# Side-chain swaps in a minibinder for a Bacteroidota methylesterase

A leucine on one of the target's helices, ringed by aromatic side chains from the starting binder, is the landmark of this site. The target is protein-glutamate methylesterase/protein-glutamine glutaminase from Bacteroidota, possibly just one domain of it, and the binder is a helical protein of 73 residues. All structures and binding effects here are computed predictions, with no experimental measurements behind them.

Target sequence: MEQKATQPSFKKILVIDDSATDRYIAKRMAEKYYFAEEIVLQELATTALQYLLSLEGTPHLLPQFIFLDINMPEMNGFEFLEEYAKFSESIKLNCIIMMITSSTHPGDLKRAESNPLVIGFLNKPLSKEKFESIKDEFLLKKH

Starting binder: SSSLKSAIDNFLSFIYAFGSPEKLSYILKYYRGAFSKNRFAFSNQEDRDHFKEFLKRLEILLKKKKKKEKKKQ

Predicted complex (target, then binder):
């Protein structure tokens, strides 16, 4: 019987959230449930935009998922999306954006759903169940 | 071997799971617009052909999602 080590499902994800507690929870849950090998944390939308832009020439180093908080100081999640929309399609096709929030406001849900760059909308915390759901859908598509 | 093809394949595998028919309609409209206005810089004809096939695969996926929604009604 072949012994297999548990491998992370994804190589890299990016979490953009101004809450140190929520960044910590996301990192710990992604690690514990083997969601990603590398979890990049960004406190500010602006530093996250610069990080992504720096990888334009190396698309294999782009995060496969971006978990984007809505409520952040200076530049909120929807303002992030306005700047992100200006990026090359090579970045935008390589990254799956999932918006995250502490509460589901109907107006925010509607804005997220109508934005073609936003693939999903999740309540915080980023839990075992949410990571497992994403992993399960990915595994089903392999077949 | 095309990195655009790999990006497209990965993108499609994820949006099938998370996209409503309405979401997929927004995505399809967006990328059709990008293609028709040459907002993509294609390195070669093969990549352009991969993107054309991507648009066809999006349309097929949208039809599948619409069928699923009707069956739930």
């Amino acid at each position: 019987m072949e012994q297999k080590a548990t491998q992370p499902s994804f190589k890299k994800i990016l979490v953009i959230d101004d809450s140190a507690t929520d960044r910590y929870i996301a990192k710990r849950m992604a690690e514990k449930y083997y969601f990603a090998e590398e979890i990049v944390l960004q406190e500010l939308a602006t530093t996250a935009l610069q990080y992504l832009l720096s990888l334009e020439g190396t698309p294999h180093l782009l995060p496969q998922f971006i978990f984007l908080d809505i409520n952040m100081p200076e530049m909120n999640g929807f303002e992030f999306l306005e700047e992100y929309a200006k990026f090359s399609e090579s970045i935008k096709l390589n990254c799956i954006i999932m918006m995250i929030t502490s509460s589901t406001h109907p107006g925010d849900l509607k804005r997220a759903e109508s934005n073609p760059l936003v693939i999903g909308f999740l309540n915080k915390p980023l839990s075992k169940e949410k990571f497992e759901s994403i992993k399960d859908e990915f595994l089903l598509k392999k077949h | 071997s095309s990195s655009l093809k790999s990006a497209i394949d990965n993108f499609l595998s994820f949006i099938y799971a998370f996209g409503s028919p309405e979401k997929l309609s927004y995505i399809l409209k967006y990328y059709r617009g990008a293609f028709s206005k040459n907002r993509f810089a294609f390195s070669n004809q093969e990549d352009r052909d991969h993107f054309k096939e991507f648009l066809k695969r999006l349309e097929i996926l949208l039809k599948k999602k619409k069928k699923k929604e009707k069956k739930k009604q």

Each mutant is built from and compared with the incumbent, the best design so far. Swaps are always in the binder.

## Tyr30Asp

Tyr30, on the binder's second helix, hydrogen-bonds to target Lys92 and rests on Pro116 and Leu117. Can I order Tyr30Asp without worrying about losing binding?

No, predicted binding drops. Aspartate keeps only the target's Pro116, probably because it is too short and polar to cover this patch.

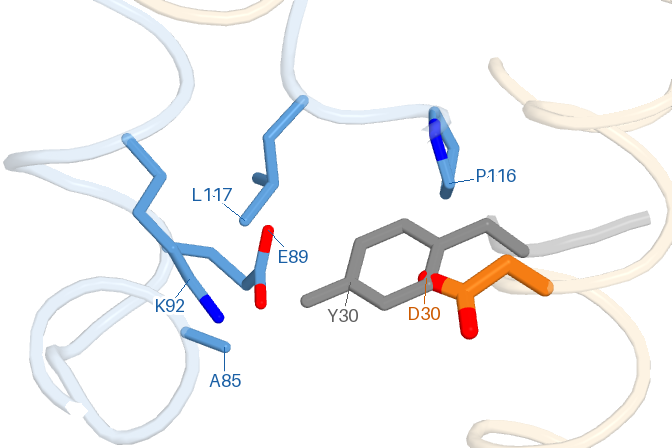
Tyr30Asp is shown with the old side chain gray, the new one orange, and target residues including Lys92, Pro116 and Leu117 blue. These views use one predicted model apiece and draw its polar contacts as dashes; some don't hold up in repeat predictions, and the text doesn't count them.

## Phe54Ile

Phe54, on the binder's third helix, leans on target Leu93. If I drop Phe54Ile from the panel, do I miss a better binder?

No, drop it; computed binding declines sharply. The mutant has no reliable placement on the target. A smaller, branched side chain may fill the ring's space poorly.

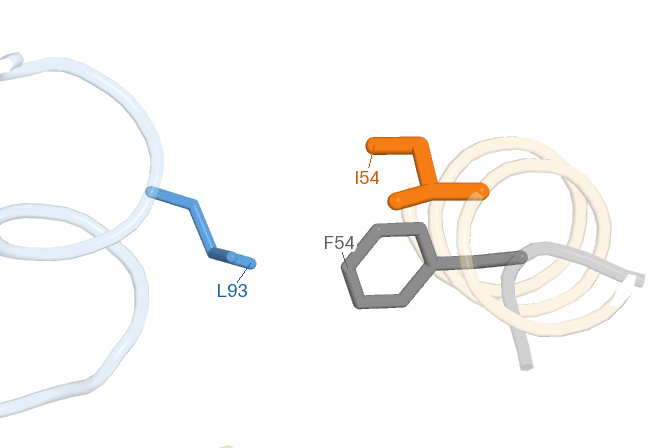
Phe54Ile appears beside target Leu93.

## Phe11Val, Lys23Arg and Phe40Trp

Phe11, on the binder's first helix, covers target Leu93, Ile96 and Ile119. Lys23, on its second, hydrogen-bonds to the target backbone at Ala112, Glu113, Asn115 and Val118, while its loop residue Phe40 meets target Glu89. Are these swaps neutral?

No, they are predicted to be very detrimental, leaving the binding mode uncertain. Arginine may not fit the backbone site around lysine's compact tip, but any of the swaps could be responsible.

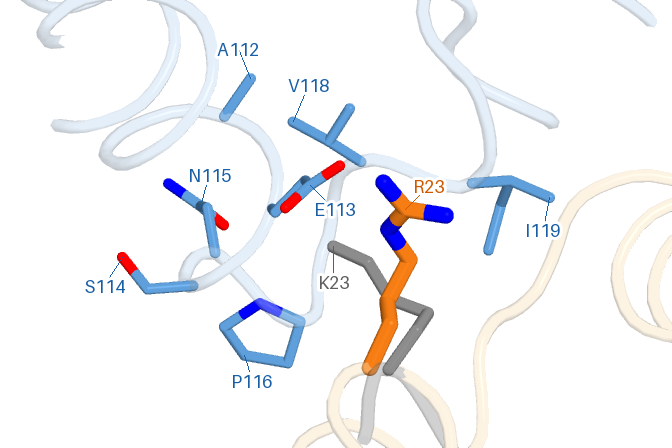
Lys23Arg is shown with target Ala112, Glu113, Asn115 and Val118.

## Phe11Ile and Phe54His

Both binder phenylalanines touch target Leu93. Which direction does affinity move with Phe11Ile and Phe54His?

Steeply downward in the prediction, with no dependable complex. Less nonpolar cover for that leucine is a plausible cause, though the swaps' effects cannot be separated.

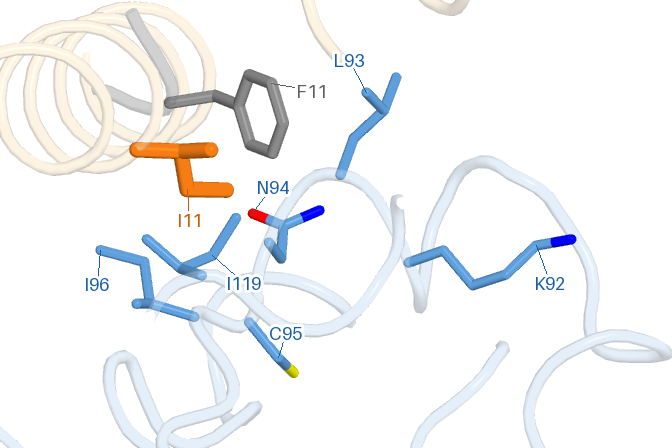
Phe11Ile appears with target Leu93, Ile96 and Ile119.

## Tyr30His

Binder Tyr30 still spans target Lys92, Pro116 and Leu117. Is Tyr30His something I'd regret ordering?

Probably; modelled binding gets worse, and the binder's position becomes uncertain. Since aspartate also loses here, tyrosine's reach and broad ring seem to matter.

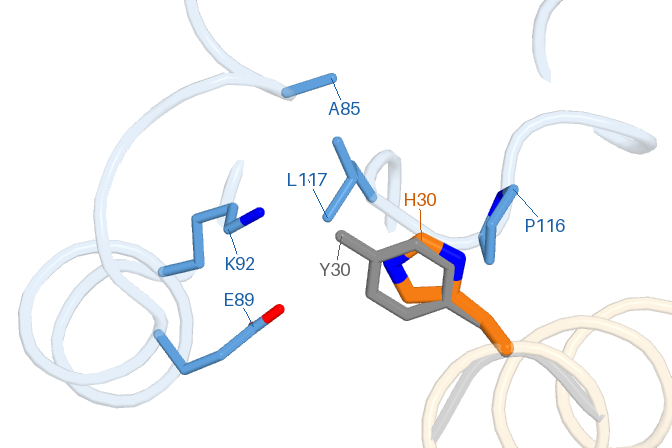
Tyr30His is overlaid on the earlier design's pose, near target Lys92, Pro116 and Leu117.

## Phe11Leu, Phe14Val and Tyr31Leu

Binder Phe11 and Tyr31 share target Leu93, and Tyr31 also reaches target Glu89. Binder Phe14 nestles among the target's Phe10, Phe65, Ile96 and Phe138. Is this triple mutant better, worse or equivalent?

It is a much worse binder, as computed, with no trustworthy docked arrangement. The replacements are all hydrophobic, so lost size and shape are the likelier problem.

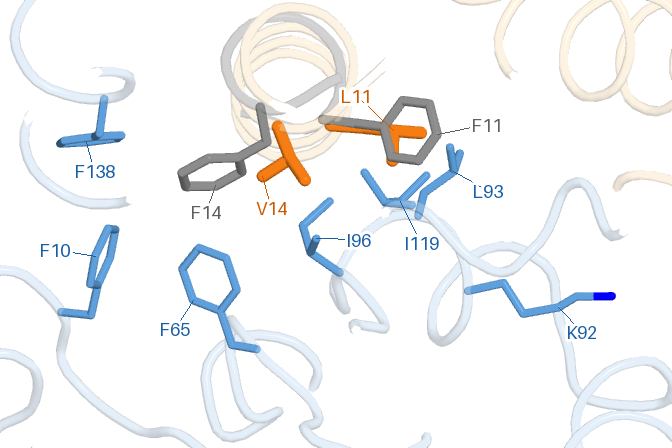
Phe14Val and Phe11Leu are overlaid on the earlier design's pose, near target Phe65, Leu93, Ile96 and Phe138.

## Ser13Glu

Ser13, on the binder's first helix, only grazes target Phe138 and Lys141. Can I order Ser13Glu without risking binding?

Yes, binding is expected to improve, and this mutant becomes the incumbent. Glutamate lies against target Phe138 and forms a salt bridge with Lys142. A longer, acidic side chain probably suits this lysine-bearing helix, even though binder Lys68 now approaches the like charge of target Lys141.

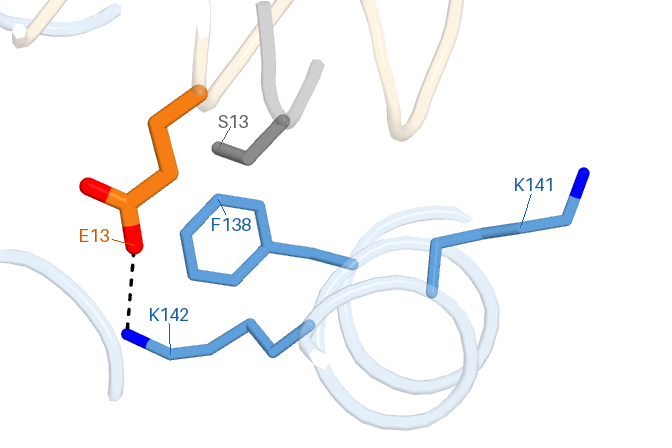
Ser13Glu is shown with target Phe138, Lys141 and Lys142.

## Phe18Leu

Phe18, ending the binder's first helix, contacts target Phe65, Ile119, Ile134 and Glu137. I'm tempted to skip Phe18Leu; would I miss a better binder?

Yes, keep it; predicted binding improves and the swap carries forward. Leucine retains target Phe65 and Glu137. These contacts don't explain the gain, though a smaller side chain may let the helix settle more comfortably.

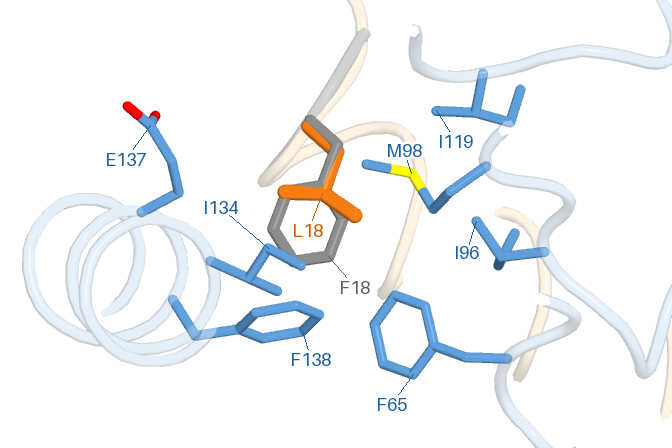
Phe18Leu appears among target Phe65, Ile119, Ile134 and Glu137.

## Phe11Tyr and Phe14Met

Binder Phe11 now sits on target Leu93 and Ile96, and binder Phe14 on target Phe10, Gln64, Phe65, Ile96 and Phe138. Is this pair of swaps neutral?

No, it is computed to be beneficial, and both join the incumbent. Tyrosine keeps its predecessor's partners, and methionine gives up only target Phe10. Binder Tyr30 and Phe51 pick up target Leu117 and Leu93 respectively, while binder Tyr31 loses a hydrogen bond to target Glu89. A preserved ring beside a flexible methionine may fit better, but neither swap can take sole credit.

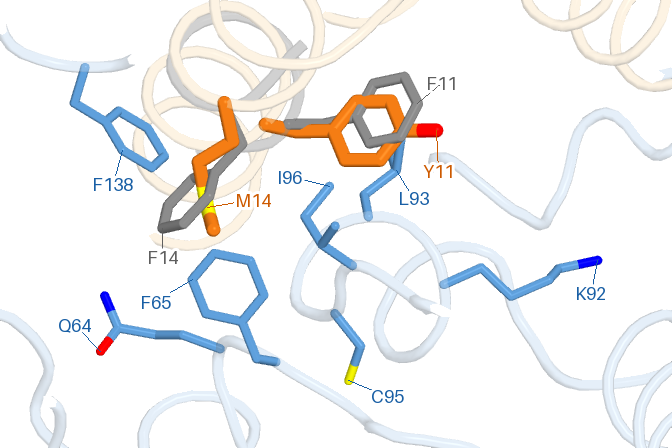
Phe14Met and Phe11Tyr are shown with target Phe65, Leu93, Ile96 and Phe138.

## Ala17Gln and Ile27Arg

Binder Ala17 tucks against target Glu137, Phe138 and Lys141, and binder Ile27 against target Pro116. Which way does affinity move with these swaps?

Far downward, by prediction, and no convincing complex emerges. Glutamine may crowd a tight spot, arginine may put charge against the nonpolar proline, or both.

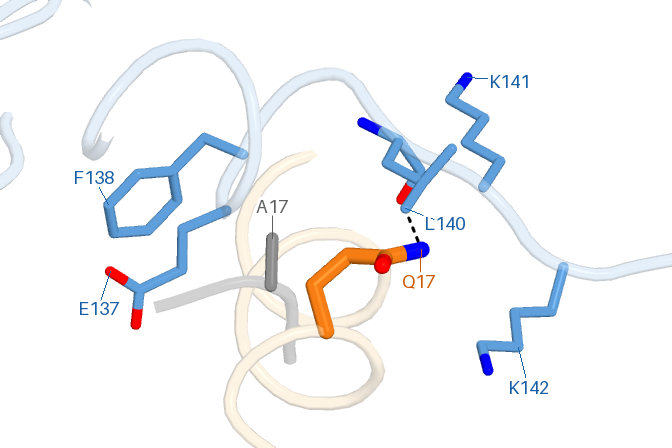
Ala17Gln appears with target Glu137, Phe138 and Lys141.

## Leu4Phe

Leu4, early in the binder's first helix, just brushes target Leu93. Would I regret ordering Leu4Phe?

Not really; predicted binding is about the same, so the incumbent stays. The ring reaches target Glu89 and Leu93, but the added contact brings no clear benefit.

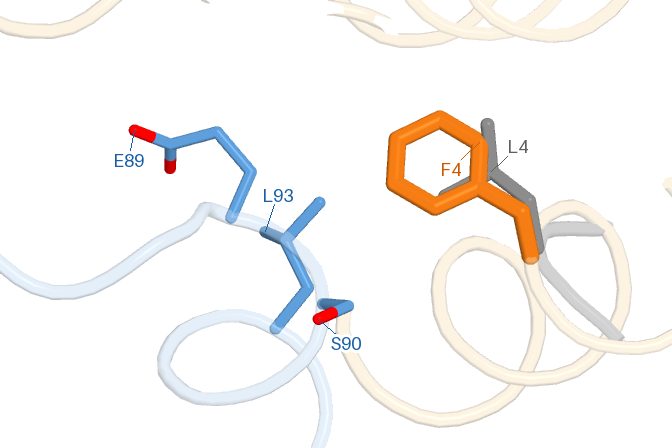
Leu4Phe is shown with target Glu89, Ser90 and Leu93.

## Leu18Met, Ile27Met and Phe40Lys

In the incumbent, Leu18 meets target Phe65, Ile119, Glu137 and Phe138. Binder Ile27 touches target Pro116, and binder Phe40 has no consistent partner. Is this mutant better, worse or equivalent?

Equivalent in modelled binding, and it is not kept. Binder Met18 contacts target Phe65, Ile119 and Ile134, and binder Met27 stays on target Pro116. Methionine probably preserves the nonpolar character of both positions, while the new lysine finds no lasting contact.

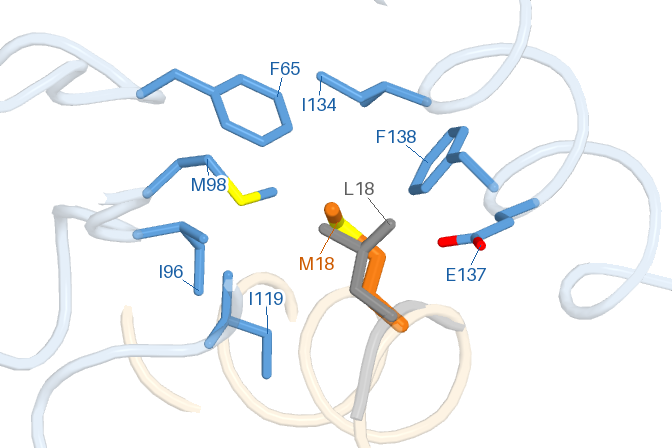
Leu18Met appears among target Phe65, Ile119, Ile134 and Phe138.

## Leu4Phe, Tyr26Lys and Phe40Ile

Tyr26, on the binder's second helix, rests on target Ser114 and Pro116. Binder Leu4 skims target Leu93, and binder Phe40 remains unengaged. Can I order these swaps without losing binding?

Yes, binding is predicted to improve, and all three carry forward. The phenylalanine meets target Glu89 and Leu93, the lysine lies along Glu113 and Ser114, and the isoleucine reaches Glu89, while binder Phe54 leaves target Leu93. Leu4Phe alone changes little, so the gain presumably needs one or both companions. Lysine may suit the nearby acid, although no salt bridge appears.

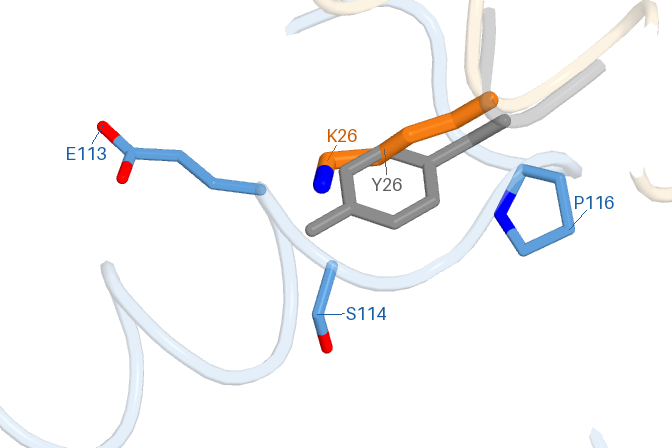
Tyr26Lys is shown with target Glu113, Ser114 and Pro116.

## Tyr31Phe and Ser36Glu

On the binder's second helix, Ser36 has no regular partner and Tyr31 touches target Leu93. Would dropping this mutant mean missing a better binder?

No, it is expected to bind about the same, and the incumbent stands. The phenylalanine contacts target Glu89 and Leu93, suggesting the hydroxyl is dispensable. The new glutamate stays unengaged.

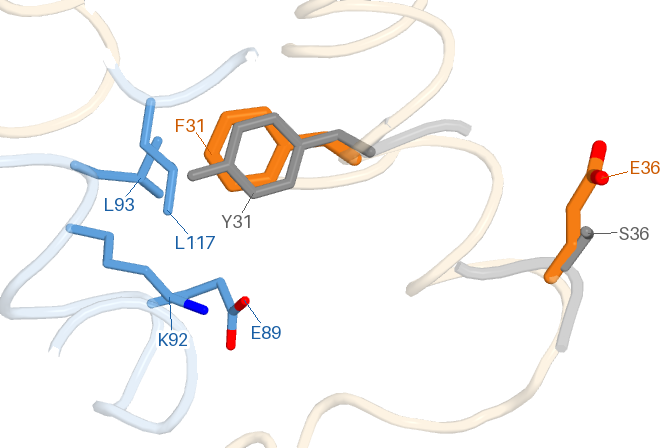
Tyr31Phe and Ser36Glu appear with target Glu89, Lys92 and Leu93.

## Gly19Gln, Lys26Glu and Ile40Val

In the binder's loops, Gly19 and Ile40 respectively graze target Ile119 and touch target Glu89. Binder Lys26 lies along target Glu113 and Ser114. Are these swaps neutral?

No, they are strongly detrimental to computed binding and are discarded. The glutamate loses the lysine's partners and only skims target Pro116, perhaps repelled by Glu113. Valine keeps target Glu89, and glutamine even hydrogen-bonds to the backbone of Ile119. However, binder Met14 and Leu18 lose target Gln64 and Phe65 respectively, so disturbed packing could also contribute.

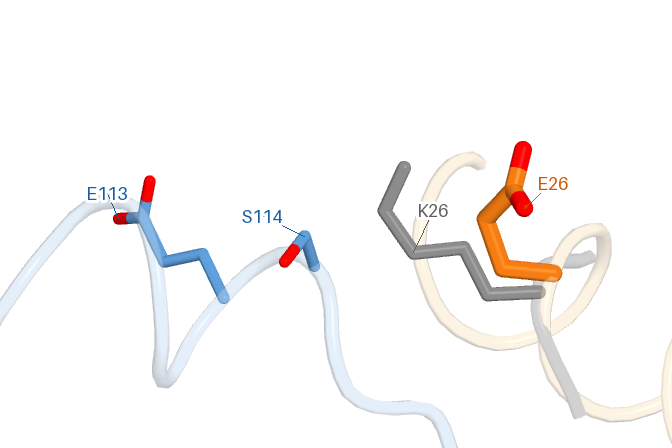
Lys26Glu is shown with target Glu113 and Ser114.

## Gly19Ala

Binder Gly19 makes only glancing contact with target Ile119. Where does affinity move with Gly19Ala?

Nowhere much; predicted affinity stays put, as does the incumbent. Alanine also just grazes target Ile119, its methyl apparently tolerated but adding little.

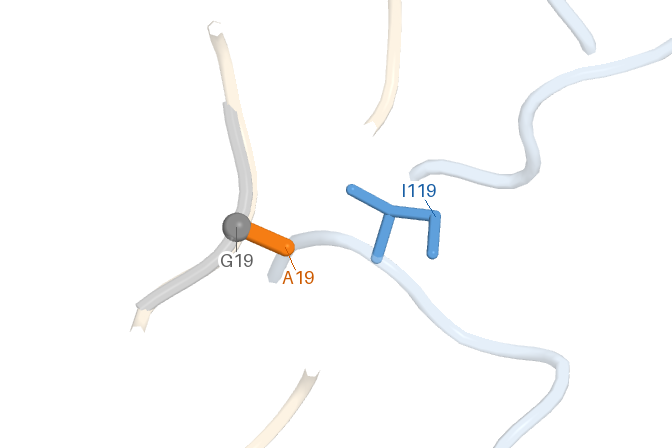
Gly19Ala appears beside target Ile119.

## Which design comes out on top?

The best design carries Leu4Phe, Phe11Tyr, Ser13Glu, Phe14Met, Phe18Leu, Tyr26Lys and Phe40Ile. It is predicted to bind far better than the start, with a confidently modelled interface.

Final binder: SSSFKSAIDNYLEMIYALGSPEKLSKILKYYRGAFSKNRIAFSNQEDRDHFKEFLKRLEILLKKKKKKEKKKQ

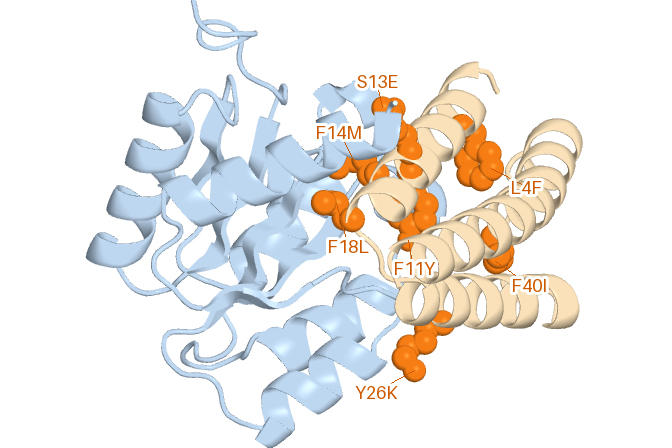
The final complex shows the target in pale blue and the binder in pale orange, with side chains that differ from the start as orange spheres.

## What does this target want from a binder?

The predictions favor a broad, largely aromatic cover for target Leu93, supplied by binder Phe4, Ala7, Tyr11, Tyr31 and Phe51. Around target Phe65 and Phe138, they favor the nonaromatic hydrophobic chains of binder Met14 and Leu18, beside a small Ala17. Glutamate helps at binder position 13, although its salt bridge is not among the final contacts.

Along the target stretch from Ala112 to Val118, the favored binder keeps Lys23 for backbone hydrogen bonds, has Lys26 beside target Glu113, and lays Ile27 and Tyr30 over target Pro116.

The predictions argue most directly against shrinking binder Tyr30 or Phe54; the latter lacks a final target contact and may support the binder's own fold. More tentatively, because these swaps come in groups, they discourage losing the ring at binder position 11, valine at 14, glutamine at 17 or 19, arginine at 23 or 27, and an acid at 26.